The target was the dissimilatory-type sulfite reductase subunit gamma from Thermodesulfobacteriota.

Target sequence: MEAFTIGNEVAEFSGDGYLLKPELWTEEMAQQIASHVGIANLSENHWVVIHYVRGYWDKNRTSPLISQVSRSTRFRLDQLQALFPMGLARGACRIAGLPKPDGCV

Starting minibinder: MKRRKRGEDAGEGWAYYLRLARRYMRERKRENEEVRELFRHLIAIALEAFEEEVDESEAEIIAEVMPRLFARFLRRRSQ

Computed backbone of the complex, before any changes:
């Protein structure tokens, strides 16, 4: 997934599939990314995690660990794994339009 | 640590979300259990941050995120 057109802008992605300019992110873009990585429809539970991960990154400039996501969203680890079978980095963070994680995610 | 009434500082925001959620639940008495569970879940997240069971940095994240989640959910119902 190299590019989308969202409104008047074409969003650019890295070769690894991460949005290059996180400020361009929209929920419509998130659904398109999700479809590409195998999540046909983002549920409201998905959106809780996606917005949390974006908020965490906005504050800390890094991605949260899955244990932190579990504590803060009150989803169990098995619930998070069911929501994002491909993992938080390749799932939630990528769908949330965040830069590729440098550390443990 | 400075004494900070984090709940009071964000009280307008948290009280607003709780009021909207309660009103929505009352008006949608026949709403399915999945929707009611979502609201209970969002309220639980907000209450934990309000009661200072999370650190200040985490509470700021939750305070910023919760409006987006409630707005999204309410927008979905208007479609």
């Amino acid at each position: 997934m190299e590019a989308f057109t969202i409104g008047n802008e074409v969003a650019e992605f890295s070769g690894d599939g991460y949005l290059l300019k996180p400020e361009l992110w929209t929920e419509e873009m998130a659904q398109q990314i999700a479809s590409h990585v195998g999540i046909a429809n983002l549920s409201e539970n998905h959106w809780v995690v996606i917005h949390y991960v974006r908020g965490y990154w906005d504050k800390n400039r890094t991605s949260p660990l899955i244990s932190q996501v579990s504590r803060s969203t009150r989803f169990r680890l098995d619930q998070l794994q069911a929501l994002f079978p491909m993992g938080l980095a390749r799932g939630a963070c990528r769908i949330a339009g965040l830069p590729k994680p440098d550390g443990c995610v | 640590m400075k004494r900070r009434k984090r709940g009071e500082d964000a009280g307008e925001g948290w009280a607003y979300y709780l009021r909207l959620a309660r009103r929505y639940m009352r008006e949608r008495k026949r709403e399915n259990e999945e929707v009611r569970e979502l609201f209970r879940h969002l309220i639980a997240i907000a209450l934990e941050a309000f009661e200072e069971e999370v650190d200040e940095s985490e509470a700021e994240i939750i305070a910023e995120v919760m409006p987006r989640l409630f707005a999204r959910f309410l927008r979905r119902r208007s479609q």

The structures and binding effects described here may be plausible, but all were computed and none was measured.

The first step made the binder replacements E48D, E58N and I61Y, and predicted affinity decreased sharply. In the starting design, E48 on helix 3 formed a salt bridge with target R74. On helix 4, E58 hydrogen-bonded to target Y52 and S72, and I61 nestled among target Y52, G55, Y56 and K59. The variant could not be placed reliably, so shorter polar side chains and a crowding tyrosine ring were only possible explanations. The starting design remained the parent, meaning the best design so far and the basis for the next step.

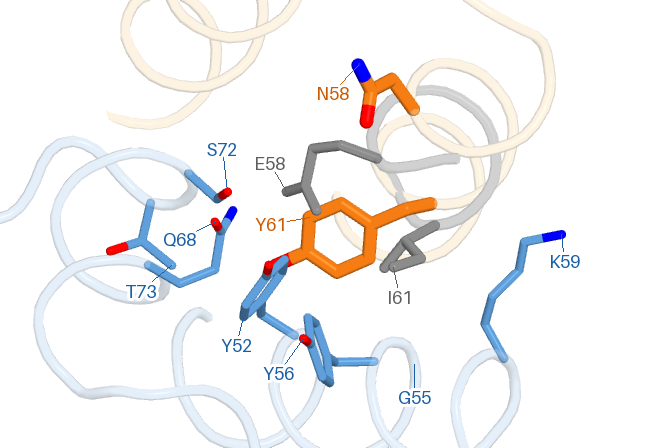
I61Y and E58N laid onto the parent's pose near target Y52, Y56, K59 and S72, with old side chains gray, new ones orange and target residues blue. These views use one predicted model apiece and draw its polar contacts as dashes; the text goes by what most predictions agree on, which may be fewer bonds.

A44L, I61L and L69F together were predicted to be strongly deleterious. Binder A44 had rested against target R74, I61 beside target Y52 and Y56, and L69 against target W47, V48 and H51. No dependable binding mode emerged. All three positions stayed nonpolar, which suggested that size and shape mattered at one or more of them.

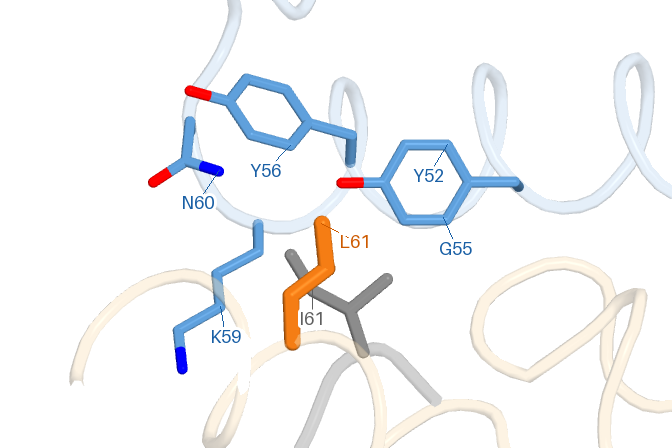
I61L beside target Y52, G55, Y56 and K59.

With E58D, E60D and R76A, predicted affinity decreased. The parent's E60 had paired with target K59, and its R76 with target E44. Aspartate keeps glutamate's charge with less reach, and alanine cannot form a salt bridge, but the variant's placement was too uncertain to show which change mattered.

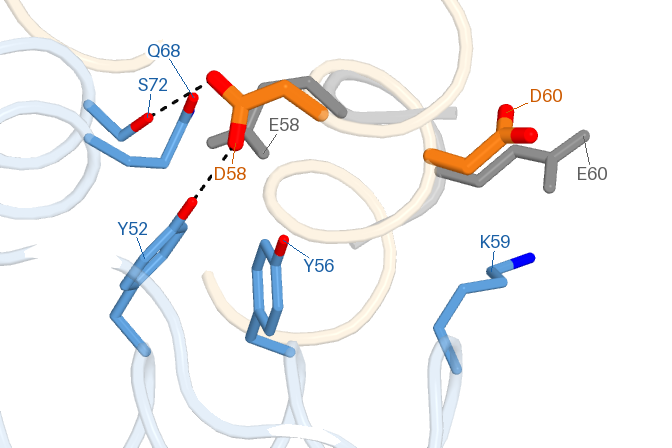
E58D and E60D near target Y52, K59 and S72.

The next step combined E58D, E60F and R76K, giving a large decrease in predicted affinity. Lysine preserved the positive charge that had faced target E44, whereas phenylalanine removed the acid opposite target K59, and the hydrogen-bonding side chain at binder position 58 was again shortened. Without a trustworthy model of the complex, the new contacts were unknown.

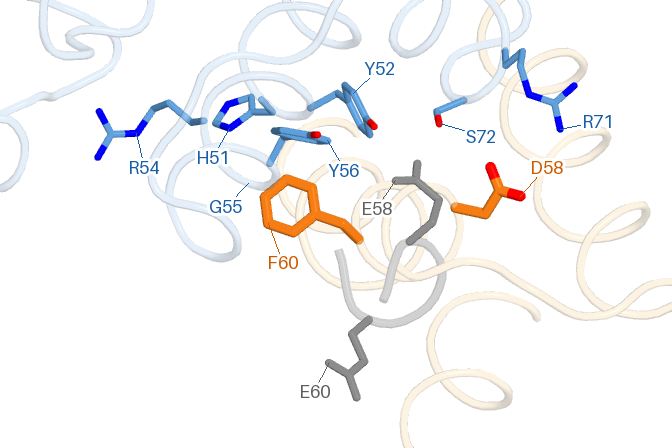
E58D and E60F overlaid on the parent's pose, with target H51, Y52, Y56 and S72.

L42I, E58Q and V65K were also predicted to be highly deleterious. Binder L42 had only grazed target V48, while V65 lay against target H51 and Y52. Putting a charged lysine on that aromatic surface may have been costly, as may neutralizing E58, though the variant had no reliable pose to confirm either idea.

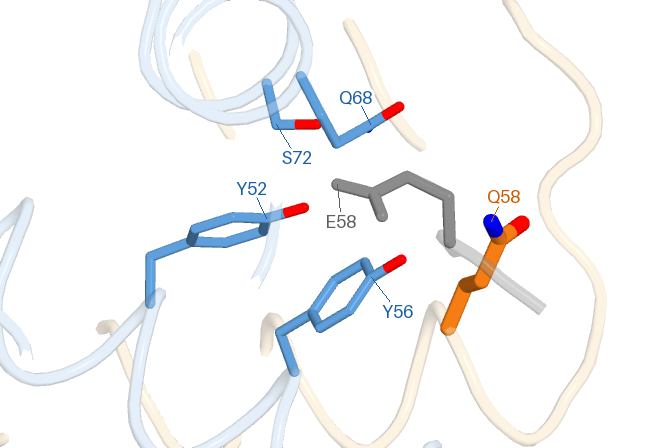
E58Q superimposed on the parent's pose near target Y52 and S72.

Predicted affinity fell steeply with S57D, V65I and R76L. In the parent, S57 had brushed target K59 and N60. Leucine could not reproduce R76's salt bridge to target E44, and isoleucine added bulk where V65 had met target H51 and Y52. Both were plausible liabilities, but the new arrangement remained unresolved.

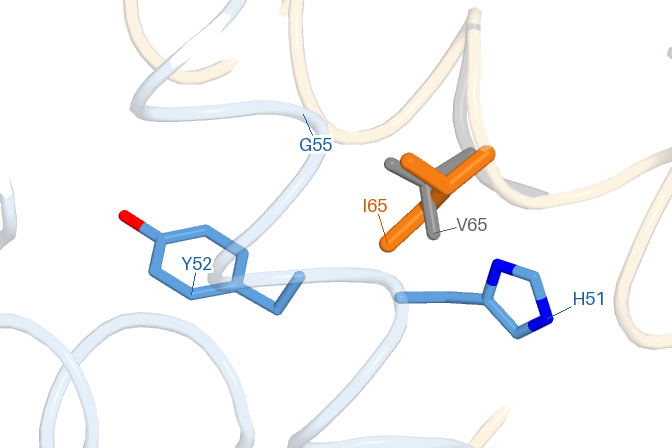
V65I next to target H51, Y52 and G55.

L38F, S57D and R76K came next, and the set was predicted to be beneficial. Binder F38 kept leucine's contact with target E44 and also reached target V48. D57 settled against target K59, which serine had scarcely touched, and K76 retained the salt bridge to target E44. Extra packing with the charge pair intact probably helped, although no single replacement could be credited. This variant became the parent.

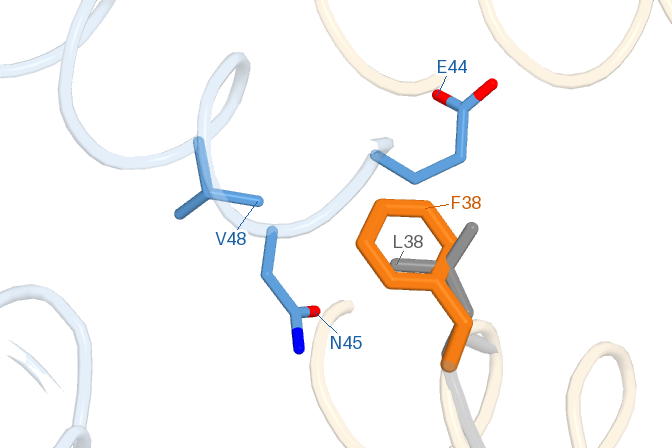
L38F with target E44, N45 and V48.

Adding A44E, E64D and P67R increased predicted affinity greatly. The binder's new E44 leaned on target R74 as alanine had, without a salt bridge, and positions 64 and 67 had no persistent target contact before or after. Elsewhere, binder I62 gained contact with target Y52, while binder F38, L69 and F73 lost contact with target V48, H51 and E44, respectively. These shifts did not readily explain so large a gain. Proline interrupts helical hydrogen bonding, so removing it may have steadied helix 4, but that replacement was never tested alone. All three were carried forward.

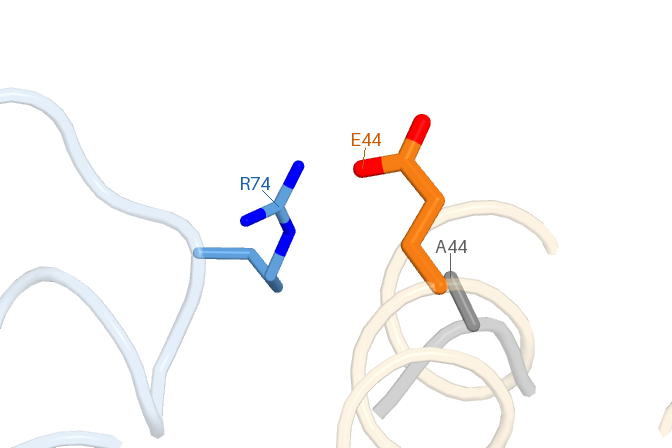
Binder A44E beside target R74.

On this new parent, Y17M, R22L and E58D were predicted to be strongly deleterious. Binder positions 17 and 22, on helix 2, made no lasting target contact in either form. D58 kept the hydrogen bonds to target Y52 and S72, and binder I62 even gained contact with S72. The contacts left the loss unexplained, although poorer geometry or a disturbed binder fold was conceivable.

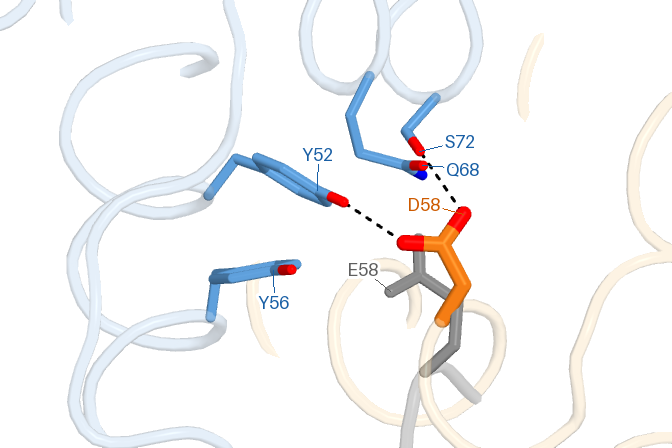
E58D among target Y52, Y56, Q68 and S72.

The combination of F38K, E60W and V65M lowered predicted affinity. Binder K38 lost phenylalanine's contact with target E44, and W60 lay against target G55 and K59 without the former salt bridge. M65 touched the same target residues as valine (V48, H51 and Y52), but binder I62 came away from Y52. The lost packing may have contributed.

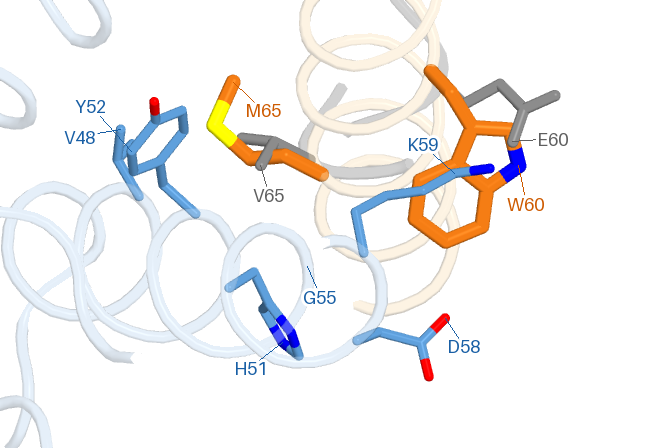
V65M and E60W near target H51, Y52, G55 and K59.

H41M, R72W and K76Y brought a large drop in predicted affinity. Binder H41 had hydrogen-bonded to the backbone of target T73 and touched target F75. R72 had lain against target W47 while bridging to target E27 and E44, and K76 had paired with the same E44. The new side chains could not supply those charge pairs or histidine's hydrogen bond, a likely cost, though no convincing pose was found.

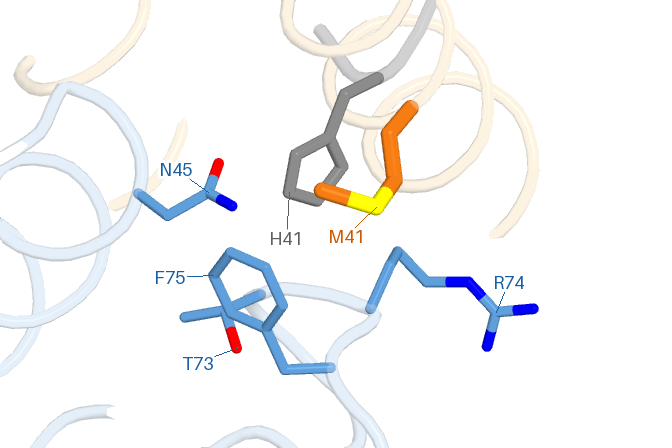
H41M placed on the parent's pose near target T73, R74 and F75.

After N32S, E44R and E48R, predicted affinity increased. Binder E48 had contacted target R71 and formed a salt bridge with target R74. R48 gave up that bridge, but hydrogen-bonded to the backbone of R71 and lay along target R71, S72 and R74. Arginine's reach and hydrogen-bond donors may have outweighed the repulsion from nearby R71. Meanwhile, binder R44 only skimmed R74, loop position 32 still had no steady target contact, and E58 lost its packing on target Y52 while keeping its hydrogen bonds. The three replacements together defined the new parent.

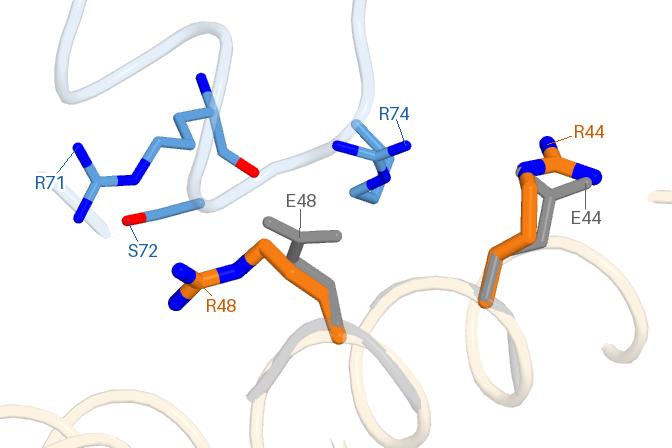
Binder E48R and E44R alongside target R71, S72 and R74.

R44N, E58S and R72N were predicted to be severely deleterious. Binder R44 had little contact to lose. Serine, however, was probably too short to reach target Y52 and S72 as E58 had, and asparagine lacked the length and charge that R72 had used at target E27 and E44. These remained inferences because the complex could not be modelled with confidence.

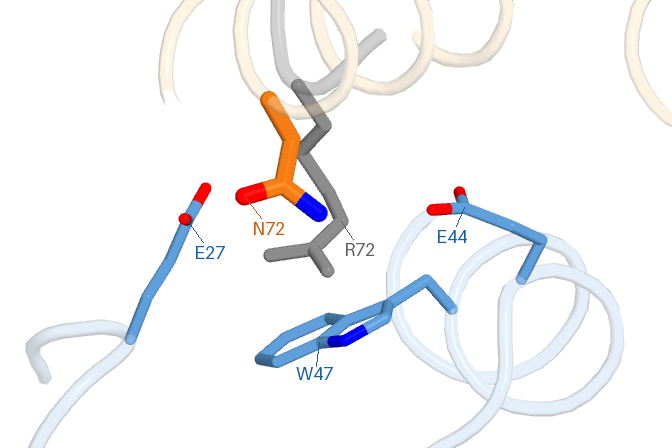
R72N near target E27, E44 and W47.

A step with K2R, E58D and R72H reduced predicted affinity substantially. Binder position 2 had no stable target contact either way, and D58 preserved both hydrogen bonds. H72, by contrast, hardly reached target E27 and E44, losing arginine's salt bridges and its contact with target W47. That was the most visible damage, although E58D had appeared in earlier losses and could not be cleared.

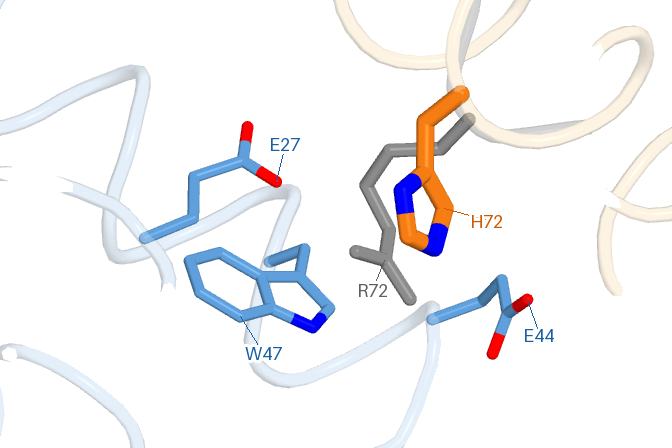
R72H with target E27, E44 and W47.

R4S, E60P and R75K were predicted to be roughly neutral. Binder P60 lost the salt bridge to target K59, K75 lost arginine's bridge to target E27, and loop position 4 remained without a regular partner. Binder H41's contact with target R74 and E58's hydrogen bond to target Y52 also disappeared. The contacts did not explain this tolerance, though exposed salt bridges often contribute little because water competes for both charges. The parent was retained.

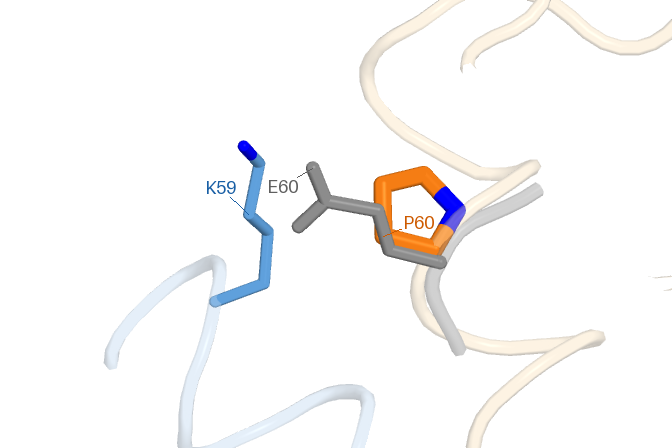
E60P beside target K59.

With R48Y, E58W and R72H, predicted affinity decreased heavily. Aromatic rings replaced the binder side chains that had hydrogen-bonded to the backbone of target R71 and to target Y52 and S72, while histidine again displaced the arginine between target E27 and E44. No reliable pose emerged, perhaps because several polar anchors were disturbed at once.

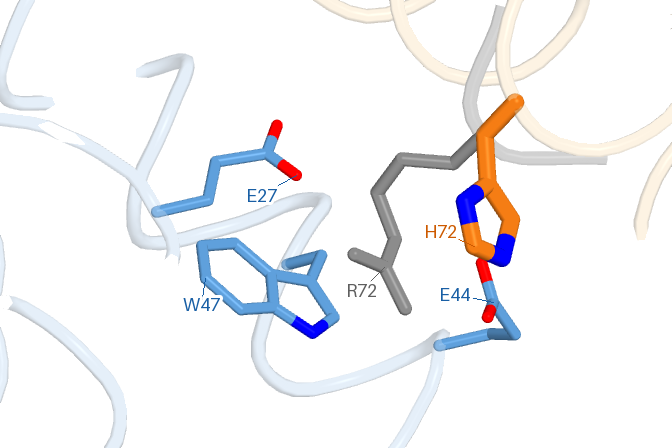
R72H laid onto the parent's pose near target E27, E44 and W47.

R44Y, E52S and V65I were predicted to be very deleterious. Binder Y44 gained a hydrogen bond and packing with target R74, and E58 regained packing on target Y52. However, binder S52 lost glutamate's salt bridge to target R71, R48 came near the like charge of target R74, and R72 stopped packing on target E27. I65 kept valine's contacts with target H51 and Y52. Removing an acid from such an arginine-rich region may have left too much repulsion, though a poor fit of isoleucine was also possible. The parent stayed unchanged.

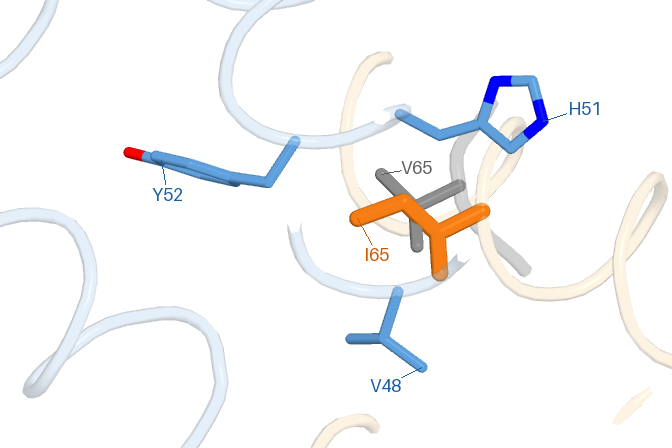
V65I against target V48, H51 and Y52.

The best design overall came from the twelfth step, with predicted affinity far above that of the start. It carried N32S, L38F, A44R (by way of glutamate), E48R, S57D, E64D, P67R and R76K, and its interface was modelled with confidence.

Final sequence: MKRRKRGEDAGEGWAYYLRLARRYMRERKRESEEVREFFRHLIRIALRAFEEEVDEDEAEIIADVMRRLFARFLRKRSQ

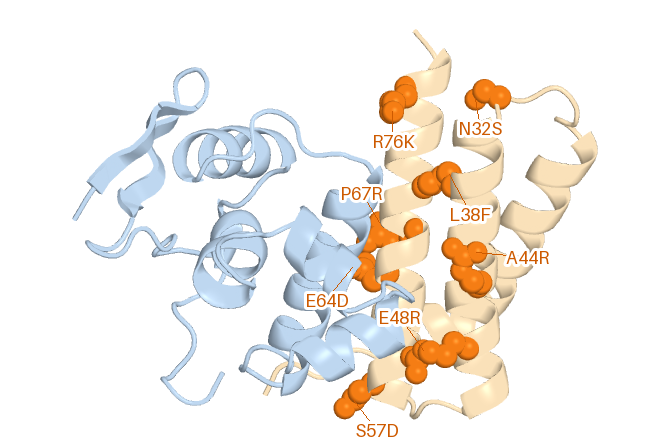
The whole final complex, with the target pale blue, the binder pale orange and side chains that differ from the start as orange spheres.

For this target, the predictions favored a row of aliphatic side chains on binder helix 4: I61, I62 and V65 around target Y52, and L69 against target W47 and V48. Long polar side chains flanked that row, with E58 hydrogen-bonding to target Y52 and S72, R72 spanning target E27, E44 and W47, and a positive residue at 76 pairing with target E44. On helix 3, they favored F38 against target E44, I45 against target T73 and R74, hydrogen bonds from H41 and R48 to the target backbone, and an acid at 52 opposite target R71. A proline-free position 67 accompanied the largest gain, while the salt bridges from binder positions 60 and 75 appeared dispensable.

The predictions argued against replacing binder E58 or R72, reshaping I61 or V65, or removing the charge at 76. Every step that did so lowered predicted affinity, even with swaps as conservative as E58D or V65I. Because replacements always came in groups, these recurring patterns were better evidence than any single step.